Student: The target is a bacterial type-4 uracil-DNA glycosylase, with this sequence: MTDERTIAMERLREQGLGCTRCDLHLSGTHVVWGEGDLHAQVMLIGQGPGEQEAKAGRPFVGPSGEVLNEWLATTGIDRSKLWISNTIKHWATSLNERGRRVNRTPKTSEVQACRIWIEGELTIVAPKILVCIGAPSAQAIIDKKFKITESRGQWFKGPNDEDVIATFHPSYLIRLRAADVAAYDAAWAQVLDDFRAVAERAGELNIDLN

The starting design is a 78-residue minibinder: SLSPEQLELIKLIREIIAEIMKDEALKEAMDDDDYEILLKIVEVLKEAEAGKKPVEELRKKFEKYKEEYEKRKKKREQ

Structure prediction before any mutation:
């Protein structure tokens, strides 16, 4: 027997797979839909897929996904109990001077055009806790002017009265390690504190994340 | 030991790297071209810390990459 959330998500995903609301679909890469437990009470939201995610059609499976898995494991959070998604569903790219495809920051218009899909996922999953992974996710979910260096680790209210917290994106940590190992170590500890706050809040709401 | 001019250059490079990373914390992913520029600046820092190349050569490389980053930043903000 298929439950209502499964049916609703399949229908929403089917609509999203055909989306042409912005030009990102022209890259020819897979749509990257959310995945996980449709009854999850905690949902993680990044901004968008990278190269490995686009090839696999799955969120957080590349280098950023490996870092995220380490954070979750270290803080006792079972990834299989989460719903994990992004605010945009295609890999945002441009062509460099040599004609090669490279990552770029999504345009505001692309984020706005894609917003209906993450809103649909939020409605169907109906989580109690949202974790925004990175500044663009927090800006899309919490506040357009959100400043992650000032406000990560603090609790806010989401669009459906969820408890919302933001933390640094794994890709920022990867780049920070290349640039400044001491700052990297400090940021890593802050992210772990943020996930520990998630585990604590989940416990207060009787949500099992083990 | 490193000369005063070498130490001054190292300090300036570290300050610019910190400014770049403060900007990048506000983004989901660093643009690949911006990341390549960052890595070039980090390599100049490593060369400066090693103390085996002329300060003027390293300063010239640093200023080139710093200007390239700032041009790209201003273009994105327009």
């Amino acid at each position: 027997m298929t439950d209502e959330r499964t049916i609703a998500m399949e229908r929403l995903r089917e609509q999203g797979l055909g989306c042409t609301r912005c030009d990102l679909h022209l890259s020819g890469t897979h749509v990257v839909w959310g995945e996980g437990d449709l009854h999850a009470q905690v949902m993680l939201i990044g901004q968008g897929p990278g190269e490995q995610e686009a090839k696999a059609g799955r969120p957080f499976v590349g280098p950023s996904g490996e870092v995220l898995n380490e954070w979750l494991a270290t803080t006792g959070i079972d990834r299989s109990k989460l719903w994990i998604s992004n605010t945009i569903k295609h890999w945002a790219t441009s062509l460099n001077e040599r004609g090669r495809r490279v990552n770029r920051t999504p345009k505001t218009s692309e984020v706005q055009a894609c917003r209906i899909w993450i809103e649909g996922e939020l409605t169907i999953v109906a989580p109690k806790i949202l974790v925004c992974i990175g500044a663009p996710s927090a800006q899309a979910i919490i506040d357009k002017k959100f400043k992650i260096t000032e406000s990560r680790g603090q609790w806010f209210k989401g669009p459906n009265d969820e408890d919302v917290i933001a933390t640094f994106h794994p890709s920022y940590l990867i780049r920070l390690r290349a640039a400044d190992v001491a700052a990297y170590d400090a940021a890593w500890a802050q992210v772990l504190d943020d996930f520990r706050a998630v585990a604590e809040r989940a416990g207060e709401l009787n949500i099992d994340l083990n | 030991s490193l000369s005063p001019e070498q130490l001054e250059l190292i300090k300036l490079i570290r300050e610019i790297i910190a400014e770049i990373m403060k900007d990048e914390a506000l983004k989901e992913a660093m643009d690949d071209d911006d990341y390549e520029i960052l890595l070039k600046i980090v390599e100049v820092l490593k060369e400066a810390e090693a103390g085996k190349k002329p300060v003027e050569e390293l300063r010239k490389k640093f200023e080139k990459y710093k200007e390239e980053y700032e041009k790209r930043k201003k273009k994105r903000e327009q």

Where do they meet?

Tutor: All structures and binding outcomes here are computed predictions, with no experimental measurement behind them. The binder presents two helices and the loop between them. From helix 1, M21 lies against the target's Y172, R175, L176 and A179, and A25 against Y172. In the loop, E28 meets the target's Q47, P136, H169 and S171. From helix 2, D32 reaches the target strand at V102 and N103, while Y35 and L38 rest on the target's R175 and A179, respectively.

Student: What does the swap L26E do, in the binder's first helix?

Tutor: It is predicted to improve binding greatly. Leucine only grazes the target's A135, P136, Q139 and I148. Glutamate settles against the target's K147 and I148 and hydrogen-bonds to the backbone of I148 and T149, as well as to the T149 side chain. Its carboxylate probably satisfies donors that leucine cannot. This variant becomes the working design.

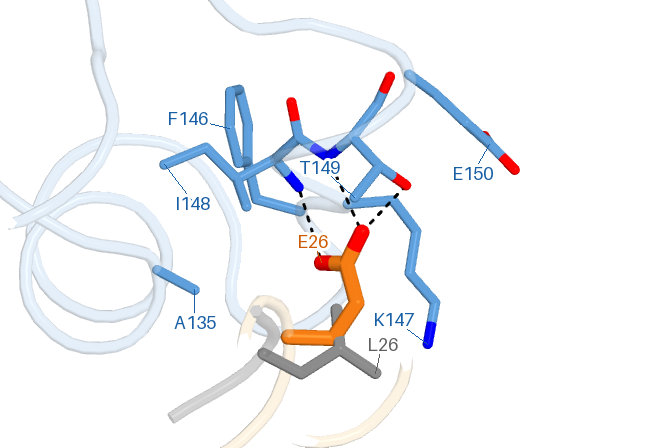
L26E is shown with the old side chain in gray, the new one in orange, and target residues including K147, I148 and T149 in blue. These views use one predicted model apiece and draw its polar contacts as dashes; the text follows the consensus of the predictions, so the two can differ.

Student: How about M30D together with D33K?

Tutor: That pair is computed to be favorable. In the loop, M30 leans on the target's R175 and bonds to it through the binder backbone. Aspartate forms a salt bridge with R175, hydrogen-bonds to the target's S171 and touches N103, while binder D32 gains a backbone-to-backbone bond with N103. Position 33, in helix 2, has no lasting contact with either side chain, so D30 seems the likelier contributor, though the swaps are not separated. Both enter the working design.

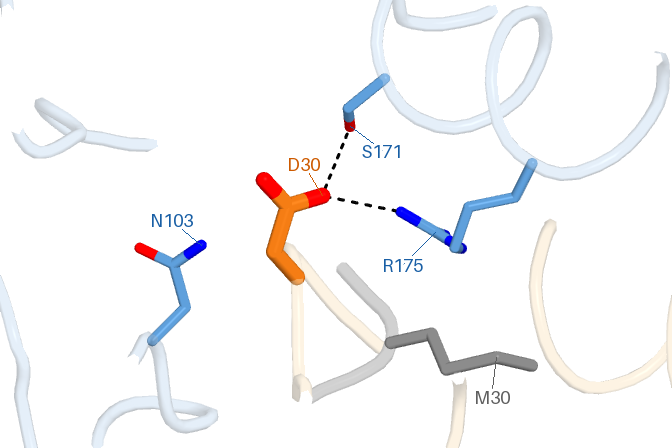
M30D is shown with target residues N103, S171 and R175.

Student: And A29Y, in the same loop?

Tutor: It is predicted to be tolerated, with binding about unchanged. Alanine skims the target's Q47, T105 and P136. Tyrosine lies against the target's Q47, I88, P106, V111 and P136 and hydrogen-bonds to T87. The contacts do not explain why this broader footprint brings no gain. The working design keeps A29.

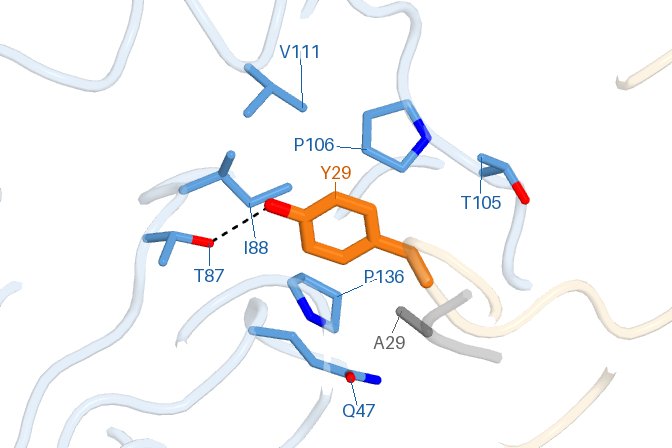
A29Y appears among target residues including Q47, T87, I88, P106 and P136.

Student: What happens with D30Q and D32N?

Tutor: This variant is expected to be a weaker binder. Q30 still bonds to the target's S171 but gives up the R175 salt bridge and the N103 contact. N32 retains most of the hold on the target strand, losing a hydrogen bond to the N103 backbone. Neutral amides may be poor substitutes for the carboxylates, although the cost cannot be divided between them. Both aspartates stay.

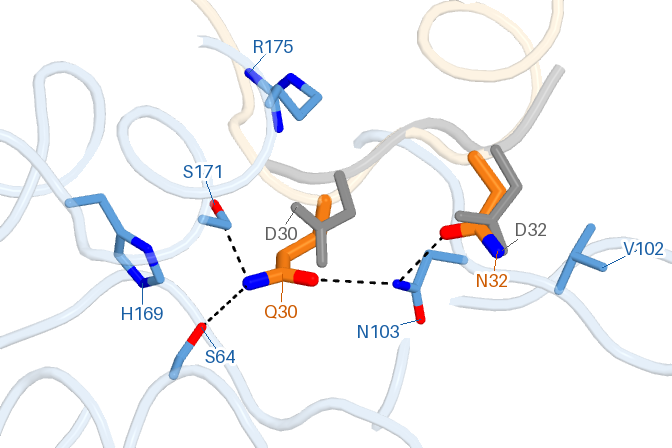
D30Q and D32N are drawn with target residues including V102, N103, S171 and R175.

Student: What about L38F with L39R, in helix 2?

Tutor: Together they are predicted to be highly damaging. F38 touches the target's A179 as leucine does, while R39 loses leucine's faint contact with A178. Binder M21 also parts from the target's A179, and binder Y35 from A178. The added bulk or charge may disturb how the helices sit together, but neither swap can be blamed alone.

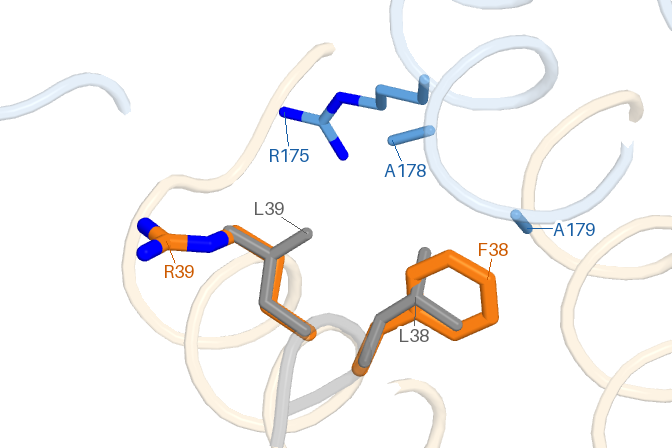
L38F and L39R are shown beside target residues R175, A178 and A179.

Student: How does Y35E fare, on that same helix?

Tutor: It is expected to hurt. Tyrosine spans the target's R175 and A178, whereas glutamate touches only R175 and forms no salt bridge with it. A broad ring seems to suit this surface better than an opposite charge does, so Y35 remains.

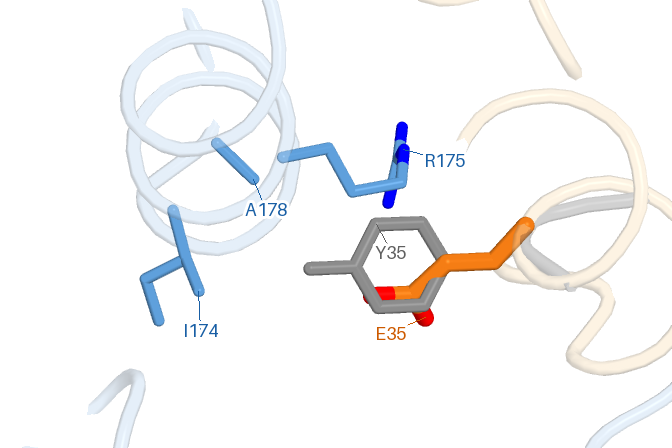
Y35E is shown with target residues I174, R175 and A178.

Student: Back in helix 1, what does M21V do?

Tutor: It is predicted to impair binding severely. Methionine stretches across the target's Y172, R175, L176 and A179, but valine reaches only Y172 and L176. Although still hydrophobic, the short, branched side chain probably leaves part of this patch uncovered.

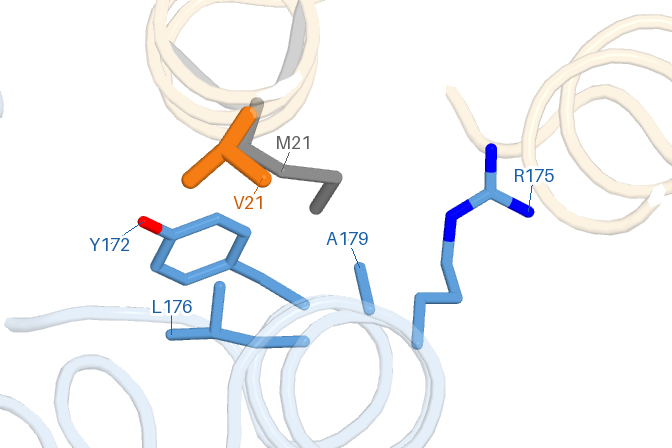
M21V is drawn against target residues Y172, R175, L176 and A179.

Student: And M21R?

Tutor: That is computed to be very unfavorable. Arginine keeps the contact with the target's L176, reaches A183 and forms a salt bridge with D180, but abandons Y172, R175 and A179. The new charge pair apparently cannot repay the loss of methionine's nonpolar fit. The working design keeps M21.

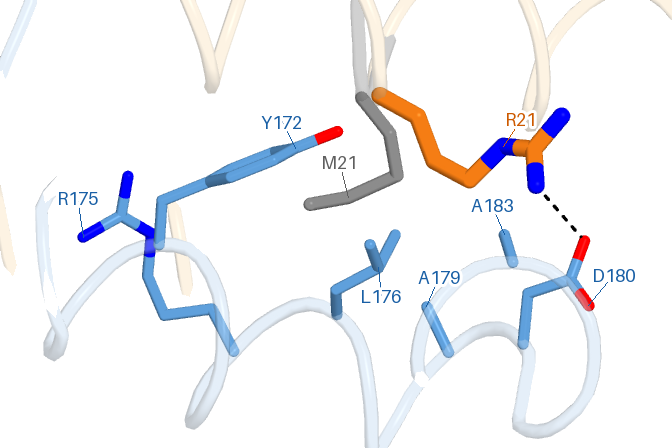
M21R appears with target residues including Y172, L176, D180 and A183.

Student: What comes of E26R?

Tutor: A weaker binder is expected. Glutamate's hydrogen bonds to the target's I148 and T149 vanish, and arginine merely brushes A135, Q139 and T149. Binder D30 also loses touch with the target's N103. Arginine is a hydrogen-bond donor, so this fits the idea that position 26 needs an acceptor.

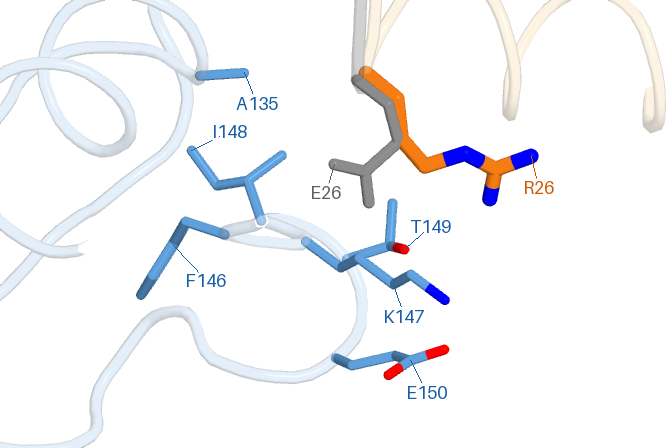
E26R is shown near target residues including A135, K147, I148 and T149.

Student: What about its helix neighbor, with A25M?

Tutor: This swap is expected to hurt a great deal. Alanine sits against the target's Y172, and methionine adds I148, T149 and F168. Those extra contacts do not explain the outcome by themselves. Perhaps the helix lies too close to the target here to house a long side chain without strain.

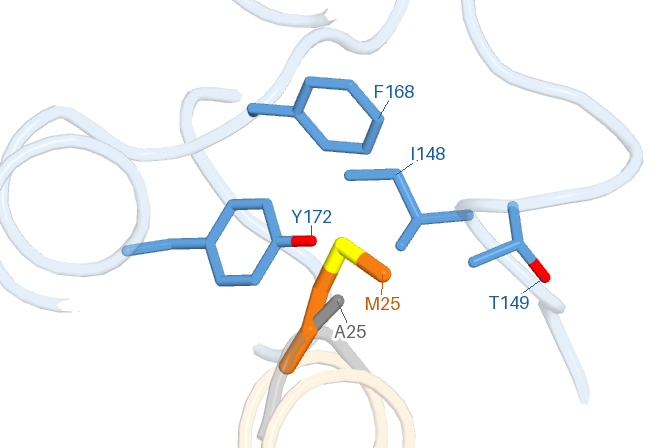
A25M is drawn among target residues I148, T149, F168 and Y172.

Student: How do K22I and Y35M do together?

Tutor: They are predicted to impair binding sharply. Position 22, in helix 1, only skims the target's T149 with either side chain. M35 holds the target's R175 but loses A178, as E35 does. Elsewhere, binder E24 comes against R175, and binder D30 leaves the target's N103. Losing the tyrosine ring may contribute, but the share due to K22I is unknown.

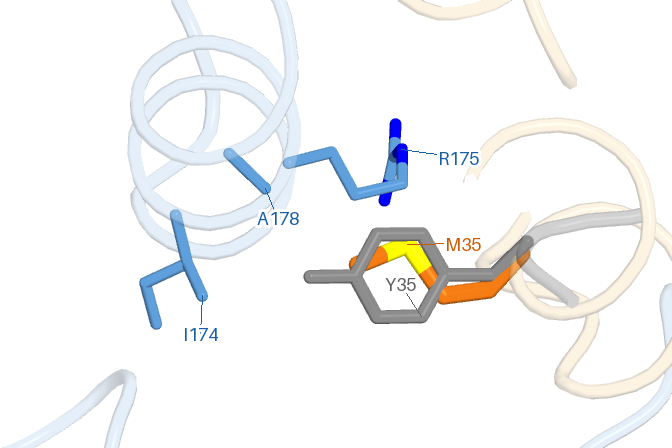
Y35M is shown beside target residues I174, R175 and A178.

Student: And A25G with D30L?

Tutor: That variant is expected to be a much weaker binder. Glycine makes only glancing contact with the target's A135, I148 and Y172. Leucine hovers near the target's N103, S171 and R175 without aspartate's hydrogen bond or salt bridge, and binder E26 no longer nestles against the target's I148. A less stable helix and a greasy group in a polar site are both plausible costs.

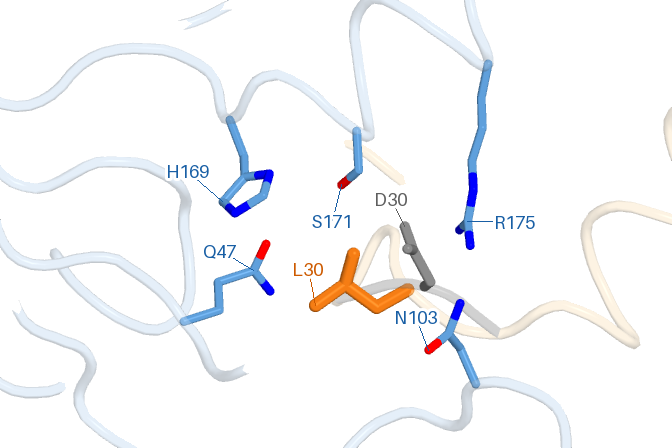
D30L appears with target residues Q47, N103, H169, S171 and R175.

Student: What does D31K do in the loop?

Tutor: It is computed to be unfavorable. Aspartate lightly touches the target's N103, R104 and T105, while lysine lies against R104, a residue of like charge. Binder D30 loses its bond to the target's S171, and binder D32 its bonds to the N103 backbone. The swap seems to act by unsettling its neighbors, so D31 stays.

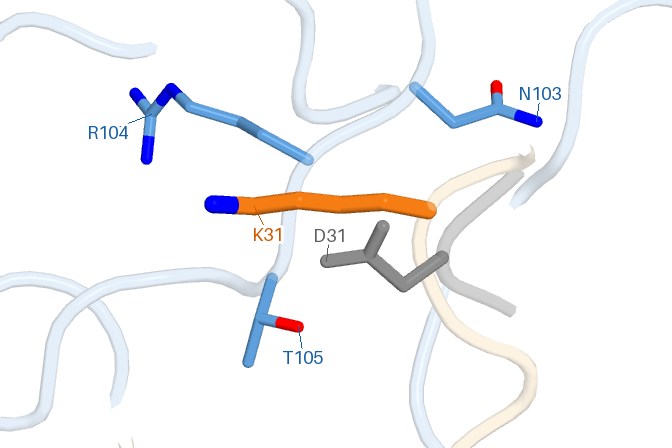
D31K is shown with target residues N103, R104 and T105.

Student: How about E28K plus D32L?

Tutor: The pair is predicted to be damaging. In the working design, E28 now rests on the target's T105. Lysine keeps that contact, adds P136 and bonds through its own backbone to the target's Q47. L32, however, loses aspartate's entire hold on the target's V102 and N103. Binder A29 gains T105, and binder D30 leaves N103. Releasing the strand is a plausible cause, though this variant does not isolate it.

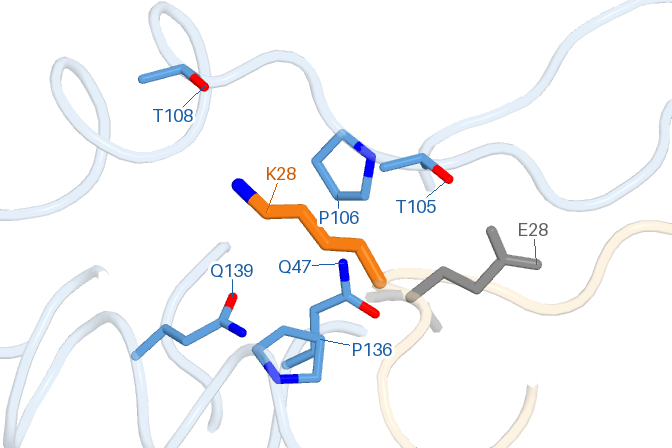
E28K is drawn with target residues including Q47, T105 and P136.

Student: What happens with M21W and D31E?

Tutor: They are computed to be strongly unfavorable. Tryptophan meets the same target residues as methionine, and E31 lies against the target's R104 and bonds to the T105 backbone. Binder K22, E28 and A29 gain contacts too. Yet binder D30 loses its links to the target's S171 and R175, and binder D32 a hydrogen bond to N103. Either larger side chain could be displacing this polar network.

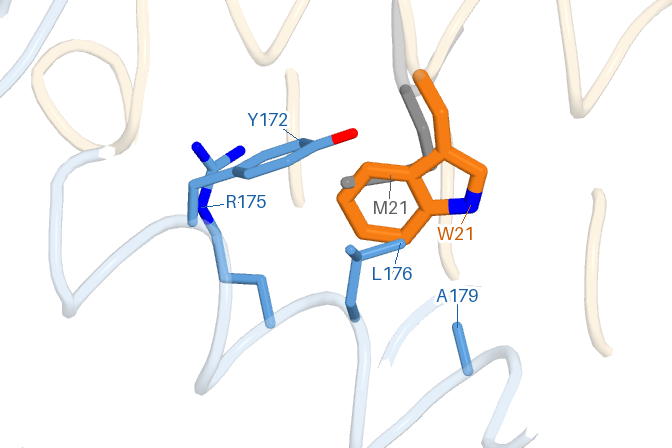
M21W is shown against target residues Y172, R175, L176 and A179.

Student: And M21F alone?

Tutor: It is predicted to be very damaging. Phenylalanine covers the target's Y172, R175, L176 and A179 just as methionine does, but binder Y35 loses the target's A178, and binder L38 loses A179. A rigid ring may prop helix 2 away where flexible methionine lets it settle.

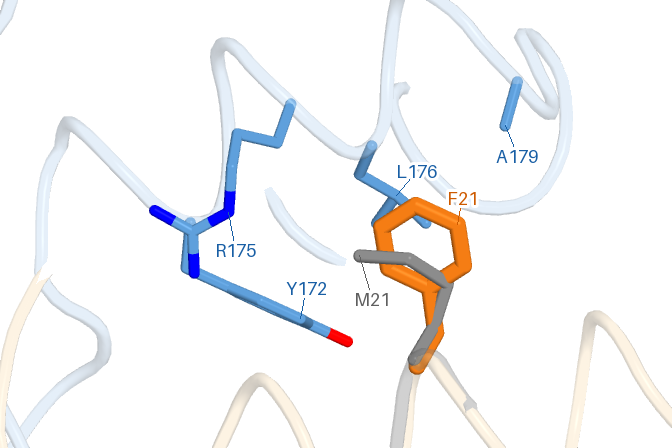
M21F appears beside target residues Y172, R175, L176 and A179.

Student: What does E28G do in the loop?

Tutor: It is expected to help. Glutamate's contact with the target's T105 disappears, and the glycine backbone hydrogen-bonds to the target's Q47. K28 makes that bond too, so it is not unique to glycine, but having no side chain may let the loop settle more comfortably. G28 joins the working design.

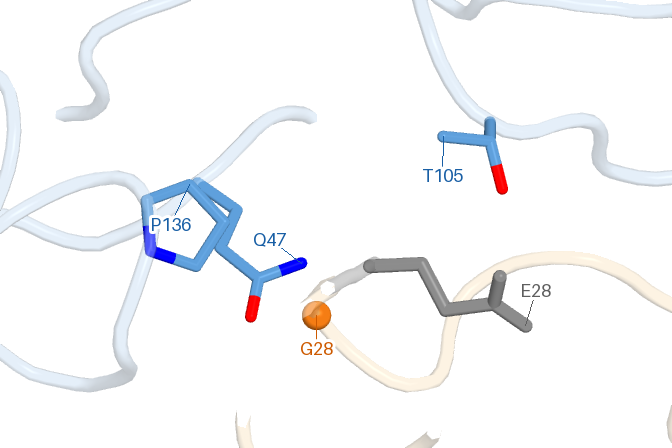
E28G is shown with target residues Q47, T105 and P136.

Student: From there, how does G28I fare?

Tutor: It is predicted to impair binding. Isoleucine rests on the target's T105 and P106, and binder A29 also reaches P106, but the backbone bond to the target's Q47 is gone. A branched side chain probably restricts the shapes this loop can take. Glycine stays.

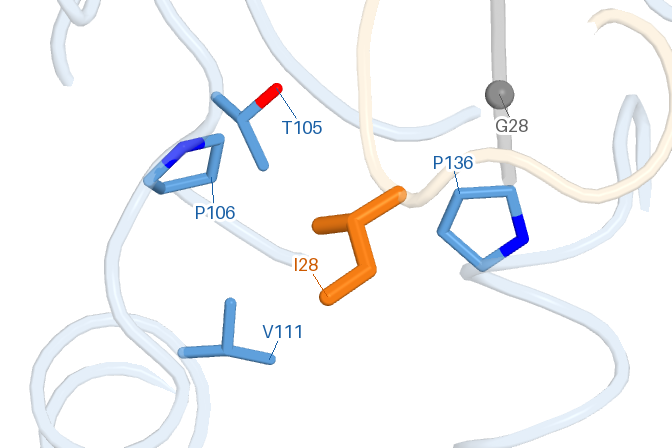
G28I is shown with the old binder laid onto the new pose, beside target residues T105, P106, V111 and P136.

Student: Which design comes out best overall?

Tutor: The one carrying L26E, E28G, M30D and D33K. It is expected to be a much stronger binder than the start, and its interface is predicted with confidence. Its sequence is: SLSPEQLELIKLIREIIAEIMKDEAEKGADDDKDYEILLKIVEVLKEAEAGKKPVEELRKKFEKYKEEYEKRKKKREQ

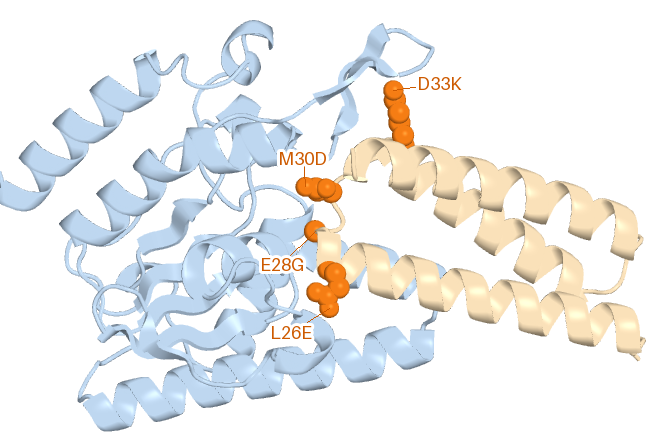
The whole final complex shows the target in pale blue and the binder in pale orange, with side chains that differ from the start as orange spheres.

Student: So what does this target want from a binder?

Tutor: Against the target helix from Y172 to A179, the predictions favor a closely fitted, mostly nonpolar binder surface: flexible methionine at 21, small alanine at 25 and tyrosine at 35. They also favor keeping the leucines at 38 and 39, though these are only changed together.

Around that surface, they favor glutamate at binder position 26 to accept hydrogen bonds from the target's I148 and T149, and glycine at 28, whose backbone meets the target's Q47. Aspartates are preferred at 30 to 32, with D32 holding the target's N103, although the evidence for 30 and 32 comes from paired swaps. The loop's exact partners are less certain: in the final model, binder D30 turns to the target's T105, the A29 backbone bonds to the target's S171 and R175, binder E24 supplies the R175 salt bridge, and binder K33 reaches the target's L95 backbone.

The predictions argue against short, charged or aromatic replacements at binder position 21, bulk at 25, a branched side chain at 28, and positive charge at 26 or 31. Throughout, they favor preserving a snug fit and well-placed hydrogen bonds over simply touching more of the target.